Target, a diguanylate cyclase from Alteromonadales (possibly a single domain): MTDTLTQIPNRLFINNSFDLEFERCKRYQSNFSLILIDIDHFKQVNDNHGHNVGDDVLIDIALILKQNIRQLDLLGRWGGEEFLIICPETTLLQAEIVAEKIREIIEQFEFLEALKLTCSLGVTQSHSTDNKETIFQRADKALYTAKNSGRNQVILEEK

Starting minibinder, 70 residues: MKLSPEEYEKLFYFLPRVYKIFGPQLNEKYGIDSQEELLRAVEEDEELKELFYNFYLGVRELVGEFSERR

Predicted starting complex, target first:
Amino acid sequence: MTDTLTQIPNRLFINNSFDLEFERCKRYQSNFSLILIDIDHFKQVNDNHGHNVGDDVLIDIALILKQNIRQLDLLGRWGGEEFLIICPETTLLQAEIVAEKIREIIEQFEFLEALKLTCSLGVTQSHSTDNKETIFQRADKALYTAKNSGRNQVILEEK
Amino acid sequence: MKLSPEEYEKLFYFLPRVYKIFGPQLNEKYGIDSQEELLRAVEEDEELKELFYNFYLGVRELVGEFSERR
């Protein structure tokens, strides 16, 4: 728990950790999973409630994410617009369980000013035929599908 | 660790949110049973103050990068 509280890596750190995890999985023929997360209608939160409330929402979501992933999982940003979770030694089905737990907790959470928020999540697992671009594109496709199919859902992309 | 008045205010605004979300772990790890106890512990224990301020900085860095795109 103490290490978890002190370790929220910046964008550069999460990219380097992803590179290392990808190379490790390729060398040892193991797998990791990615979860990409976007807050549904976040621009409307800022537009309707102001920047300060939007920032408080982001803080709450970051804390929720950190609380609901394992100590070995890594939380950071991807592309500067979404949260990214790297799940070492985790299958697609195991990552789906984590993503659905996160989705439910955020849906039920009481944000400032009684705001009700949801998130959309895209999940994928690494495969031996992936390069760095293909796995990220697959997770992003899953997230895009979640957002365009009604939001507030987890979408998996296997390959 | 010496915090400016502004830094202190930001940390102590952040801590209730930490307790709301991390309460069970705080109870188990540090014996902290309330939000008020967390605030007092952070004021009185320099090691905890440093821990939570660094946690706060990490969360702000993550959130700040995310919100720069709106």
């Amino acid at each position: 728990m103490t290490d978890t509280l002190t370790q929220i890596p910046n964008r550069l750190f999460i990219n380097n950790s992803f590179d290392l995890e990808f190379e490790r999985c390729k060398r040892y023929q193991s797998n990791f999973s990615l979860i990409l997360i976007d807050i549904d209608h976040f621009k409307q939160v800022n537009d309707n409630h102001g920047h300060n409330v939007g920032d408080d929402v982001l803080i709450d979501i970051a804390l929720i994410l950190k609380q609901n992933i394992r100590q070995l999982d890594l939380l950071g940003r991807w592309g500067g617009e979404e949260f990214l979770i790297i799940c070492p030694e985790t299958t697609l089905l195991q990552a789906e369980i984590v993503a659905e737990k996160i989705r439910e907790i955020i849906e039920q959470f009481e944000f400032l000013e009684a705001l009700k928020l949801t998130c959309s999540l895209g999940v994928t697992q690494s495969h031996s035929t992936d390069n760095k671009e293909t796995i990220f594109q697959r997770a992003d496709k899953a997230l895009y599908t979640a957002k365009n199919s009604g939001r507030n859902q987890v979408i998996l992309e296997e390959k | 660790m010496k915090l400016s008045p502004e830094e202190y205010e930001k940390l102590f605004y952040f801590l209730p949110r930490v307790y709301k979300i991390f309460g069970p772990q705080l109870n188990e790890k540090y014996g902290i049973d309330s939000q008020e106890e967390l605030l007092r512990a952070v004021e009185e224990d320099e090691e905890l103050k440093e821990l939570f301020y660094n946690f706060y900085l990490g969360v702000r860095e993550l959130v700040g990068e995310f919100s720069e795109r709106r």

The site combines hydrophobic target residues, including L5, L58, I59, L63, L75 and F83, with polar ones such as D60, Q67, R77 and E81. The binder meets it with helices 1 and 3. All complexes here are modeled, so structures and binding outcomes alike are predictions, not measurements. Each design is compared with the parent sequence, the best one so far.

## Design 1

What happens when Q25N/L62K shortens an amide on helix 1 and adds a charge to helix 3?

Result: The design comes out far behind in the prediction, with no reliable placement on the target. In the parent, Q25 hydrogen-bonds to target Q67, and L62 nestles against target L75, G76, R77 and F83. Burying lysine there is probably costly, though Q25N may contribute.

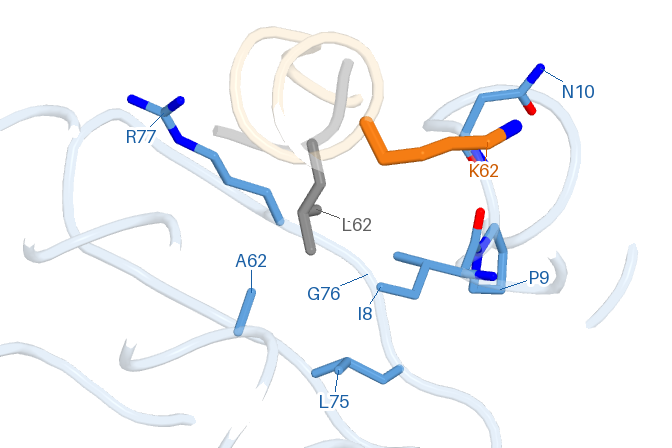
L62K near target I8, L75, G76 and R77, with the old side chain gray, the new one orange and target residues blue. Throughout, dashed lines are the polar contacts of just the one model drawn; a bond that most other predictions lack is treated as absent in the text.

## Design 2

How does F22M, trading a ring for a flexible chain on helix 1, fare?

Result: The swap is predicted to boost binding greatly and is carried forward. Methionine keeps the contacts with target L5, L63 and Q67 and adds K66, while binder Q25 gains a hydrogen bond to the target's Q67 backbone. A pliable side chain may let this stretch settle more snugly.

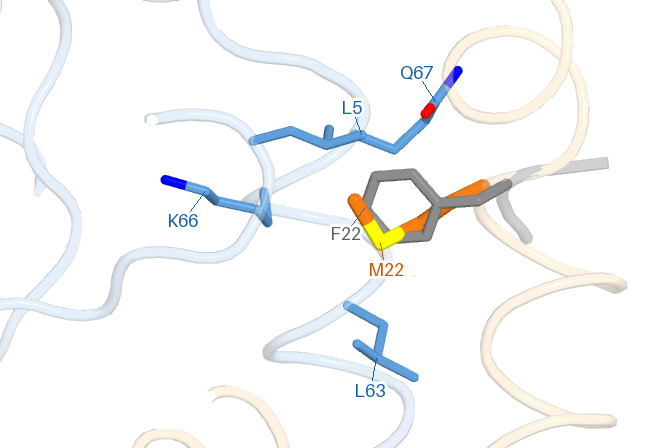
F22M with target L5, L63, K66 and Q67.

## Design 3

What follows from P16E/L48Y, on helices 1 and 3 respectively?

Result: The pair is expected to help and joins the parent sequence. Neither position has a lasting target contact before or after, so contacts do not explain the gain. Removing proline may steady helix 1, but neither swap is tested alone.

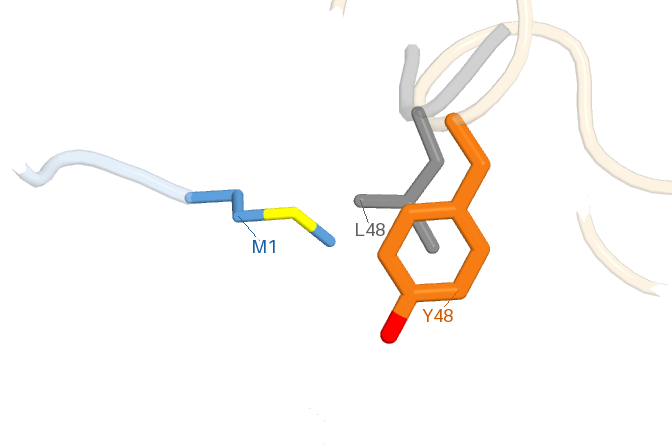
L48Y with target M1.

## Design 4

What does Y13R/M22F do by adding a charge and restoring a ring on helix 1?

Result: It is predicted to diminish binding. Y13 only grazes the target, whereas R13 forms a salt bridge with target D56. F22 covers much the same surface as methionine, but binder Q25 loses its bond to the target's Q67 backbone. Design 2 suggests that the returning ring is the liability.

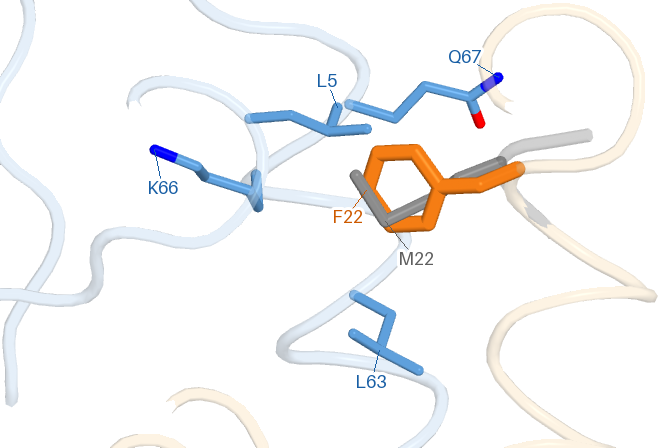
M22F with target L5, L63, K66 and Q67.

## Design 5

How does the binder respond to two smaller side chains on helix 3, V63S/E65D?

Result: It comes out behind in the prediction. Serine still meets target L58 and I59, but offers less hydrophobic surface than valine. D65 gives up glutamate's salt bridge to target R11 and its contacts with target R77. This pair alone cannot apportion the loss.

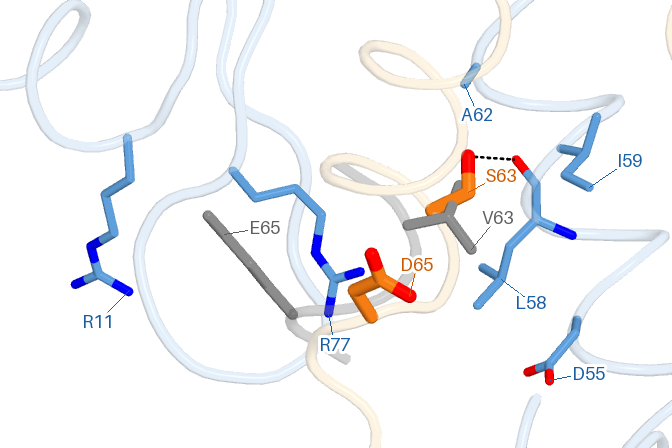
V63S/E65D with target R11, L58, I59 and R77.

## Design 6

What if F55Y/F66R replaces two phenylalanines on helix 3?

Result: The swaps are expected to hurt badly. The binder shifts, and Y55 keeps target I8 and L63 but loses T6. R66 abandons the patch that F66 covers, including target L58, R77 and F83. Added polarity may suit neither position.

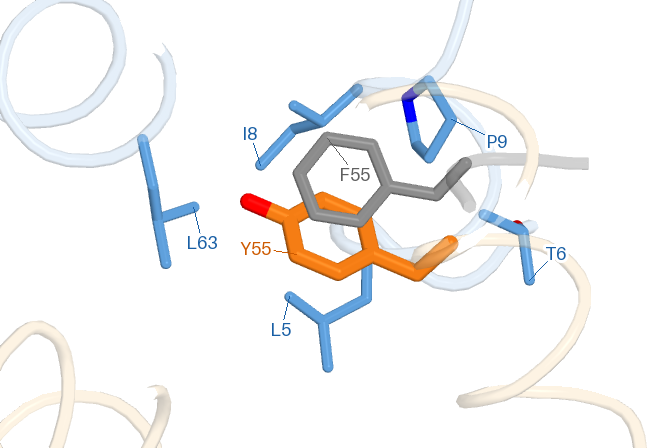
F55Y with target L5, T6, I8, P9 and L63.

## Design 7

Where does K29E/F66Y, a charge reversal on helix 1 plus a hydroxyl on helix 3, leave the design?

Result: Predicted binding is about level, and the parent stays. Position 29 trades packing against target L5 for a hydrogen bond to T4. Y66 leaves the phenylalanine's patch for target H51. Gains and losses may cancel.

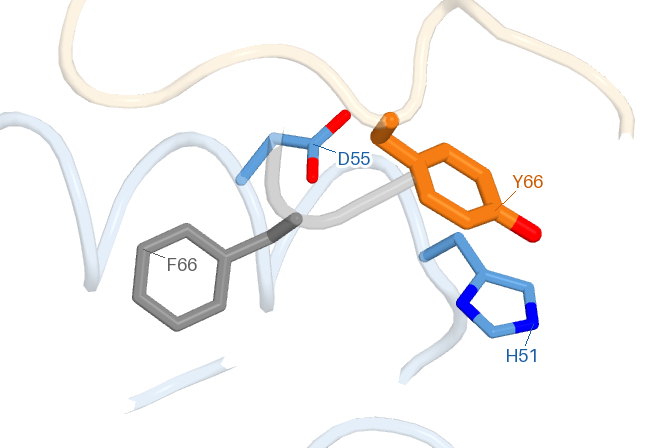
F66Y with target H51 and D55, the old binder overlaid on the new pose.

## Design 8

What is the effect of I21Y/Y48R, on helices 1 and 3?

Result: Binding is predicted to diminish sharply, and no dependable complex emerges. I21 fits among target D60, L63, I64 and F109, while Y48 has no stable contact. Crowding by the larger, more polar Y21 is the likelier cause, though it is not isolated.

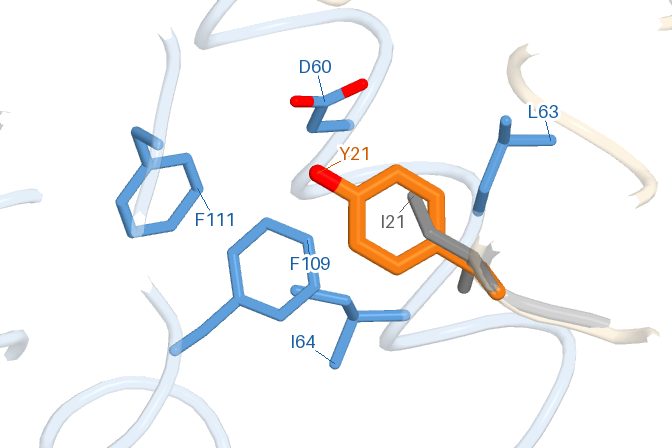
I21Y, overlaid on the earlier pose, with target D60, L63, I64 and F109.

## Design 9

Does enlarging a helix 1 hydrophobe with L26F matter?

Result: The swap is expected to hurt. Leucine just brushes target L5, while phenylalanine rests against both L5 and T6. The added contact does not account for the setback, and shows that touching more need not mean fitting better.

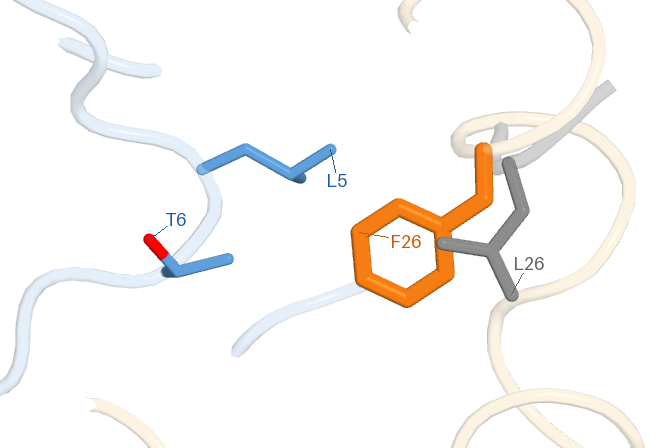
L26F with target L5 and T6.

## Design 10

What comes of removing a helix 3 charge with E65I?

Result: The prediction is essentially unchanged, and the swap is not kept. Isoleucine loses the salt bridge to target R11 and the contacts with target R77, so these seem dispensable. That hints at V63S as the trouble in design 5, although aspartate, a poor helix former, could have its own cost.

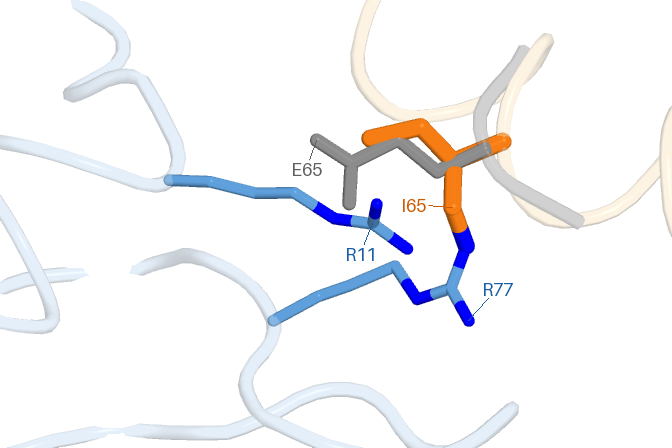
E65I with target R11 and R77.

## Design 11

How does M22Y/L62M, one swap on each contacting helix, compare?

Result: It falls far behind in the prediction. Y22 hydrogen-bonds to the target's L63 backbone but loses K66. M62 retains target I8, L75 and G76 and adds A62, yet loses R77 and F83. Either a ring at 22 or the loss of leucine's branched shape could be responsible.

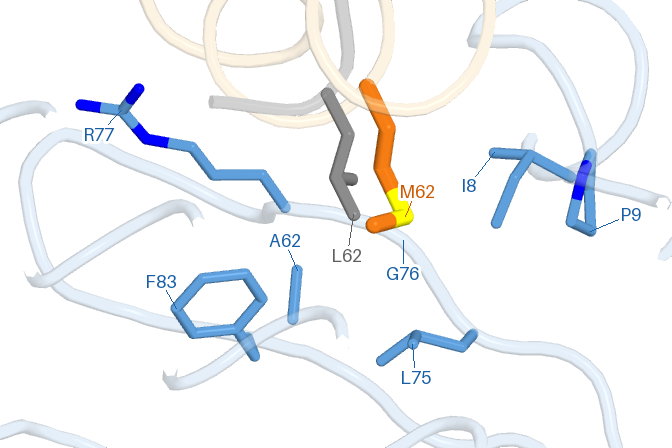
L62M with target I8, A62, L75, G76, R77 and F83.

## Design 12

What do the neighboring helix 3 swaps E61Q/L62K do?

Result: They are predicted to diminish binding greatly. E61 scarcely reaches target N10, and Q61 holds no contact. The binder moves, with K62 lying against target Q7 instead of filling leucine's pocket. Together with design 1, this suggests that the pocket resists lysine.

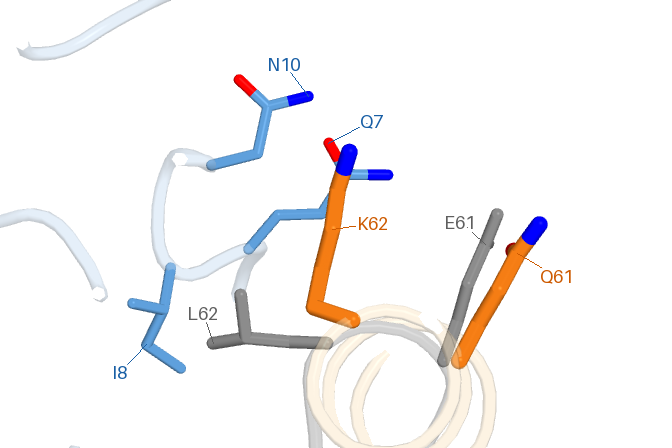
E61Q/L62K with target Q7, I8 and N10, the old binder overlaid on the new pose.

## Design 13

How about F14Y/E61R, adding a hydroxyl on helix 1 and reversing a charge on helix 3?

Result: This pair is expected to hurt severely, leaving the binder's placement uncertain. F14 lies on target I59 and L63, whose side chains cannot hydrogen-bond to a hydroxyl. Since E61 is peripheral, F14Y is the more plausible cause.

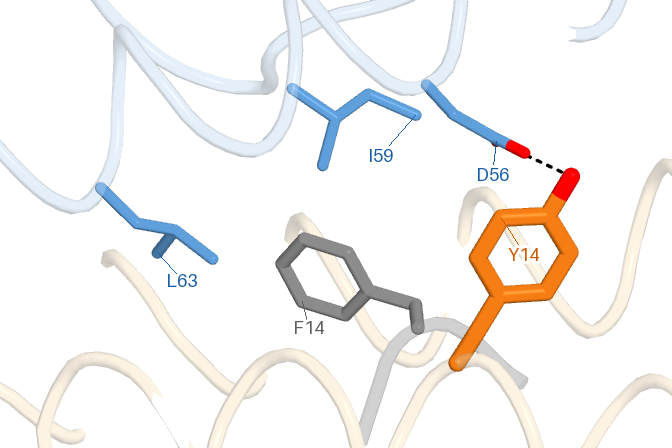
F14Y with target D56, I59 and L63.

## Design 14

What does a larger aromatic on helix 1, Y30W, change?

Result: It comes out about even in the prediction, so tyrosine stays. Both rings contact target D3 and L5. Tryptophan also reaches target M1 but forfeits the hydrogen bond to D3, perhaps an equal trade.

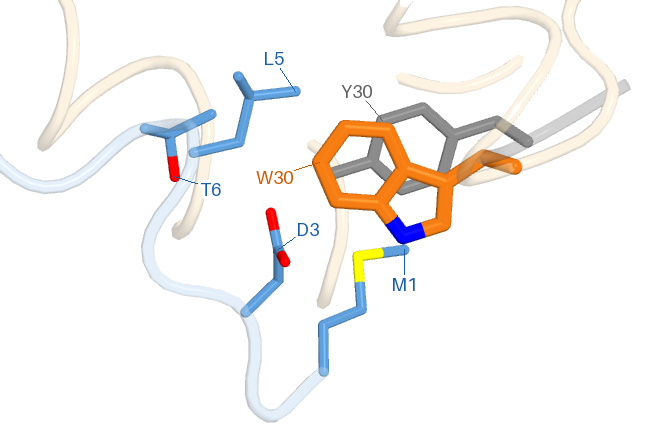
Y30W with target M1, D3, L5 and T6.

## Design 15

What happens when F55N puts a small amide on helix 3?

Result: The design lands far behind in the prediction, without a trustworthy pose. F55 spans target T6, I8 and L63. Asparagine probably lacks both the reach and the hydrophobicity to cover that surface.

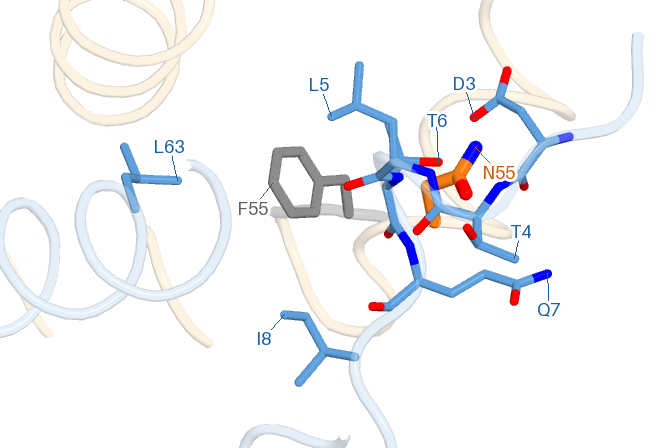
F55N, overlaid on the earlier pose, with target L5, T6, I8 and L63.

## Design 16

How does Q25R/F66L fare, with a longer side chain on helix 1 and a smaller one on helix 3?

Result: It is predicted to boost binding and becomes the parent sequence. R25 keeps glutamine's packing against target L5 and Q67 and the bond to the Q67 backbone, exchanging the Q67 side-chain bond for one to the target's I69 backbone. L66 holds target E81, E82 and F83 but releases L58, R77 and G80. Arginine suits backbone carbonyls, but either swap could supply the gain.

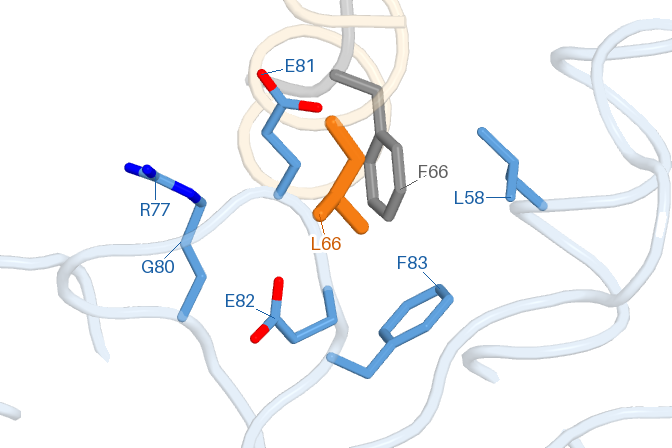
F66L with target L58, R77, E81, E82 and F83.

## Design 17

What does an acid on helix 1, F14E, do?

Result: It is expected to hurt greatly, and no convincing complex forms. Glutamate replaces the ring covering target I59 and L63. Burying a charge there, near the target's acidic D60, is probably unfavorable.

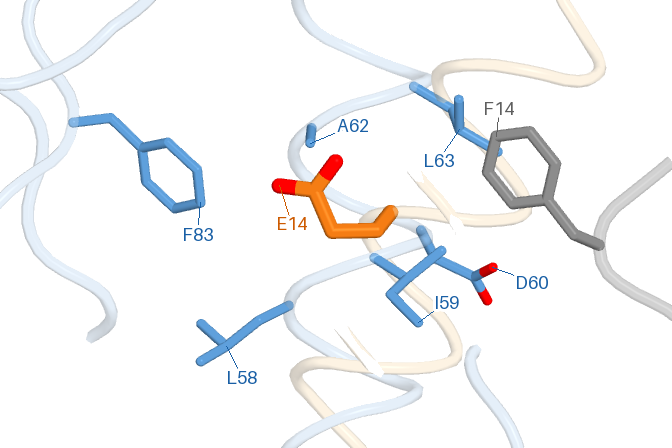
F14E, overlaid on the earlier pose, with target I59, D60 and L63.

## What the target wants

The best design overall is design 16, which carries P16E/F22M/Q25R/L48Y/F66L and comes out far ahead of the start in the prediction, with a confidently modeled interface.

Its sequence: MKLSPEEYEKLFYFLERVYKIMGPRLNEKYGIDSQEELLRAVEEDEEYKELFYNFYLGVRELVGELSERR

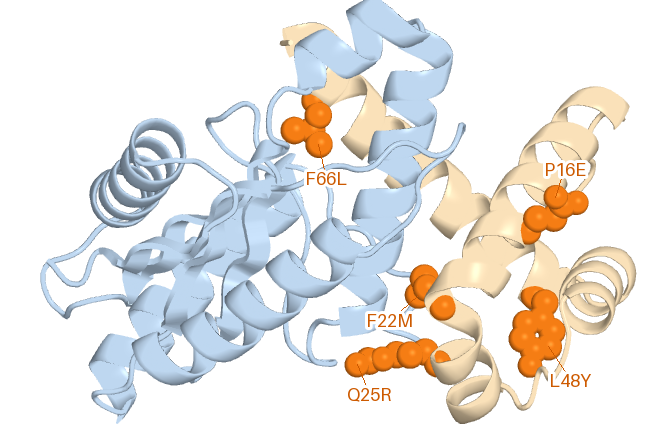
The final complex, with the target pale blue, the binder pale orange and side chains that differ from the start as orange spheres.

The predictions favor a closely fitted hydrophobic core. Binder F14, I21 and F55 surround target L63, binder L62 fills the pocket by target L75 and F83, and binder V63 covers target L58 and I59. At binder position 22, flexible methionine is preferred to a ring.

Toward the edges, the predictions favor binder R25, bonding to the target backbone, together with L66, and away from the interface they favor E16 together with Y48. Binder positions 30 and 65 appear more forgiving. They argue against charged or polar side chains in the core, most directly at 14 and 55 and probably at 62, and against extra bulk at 26 and probably 21.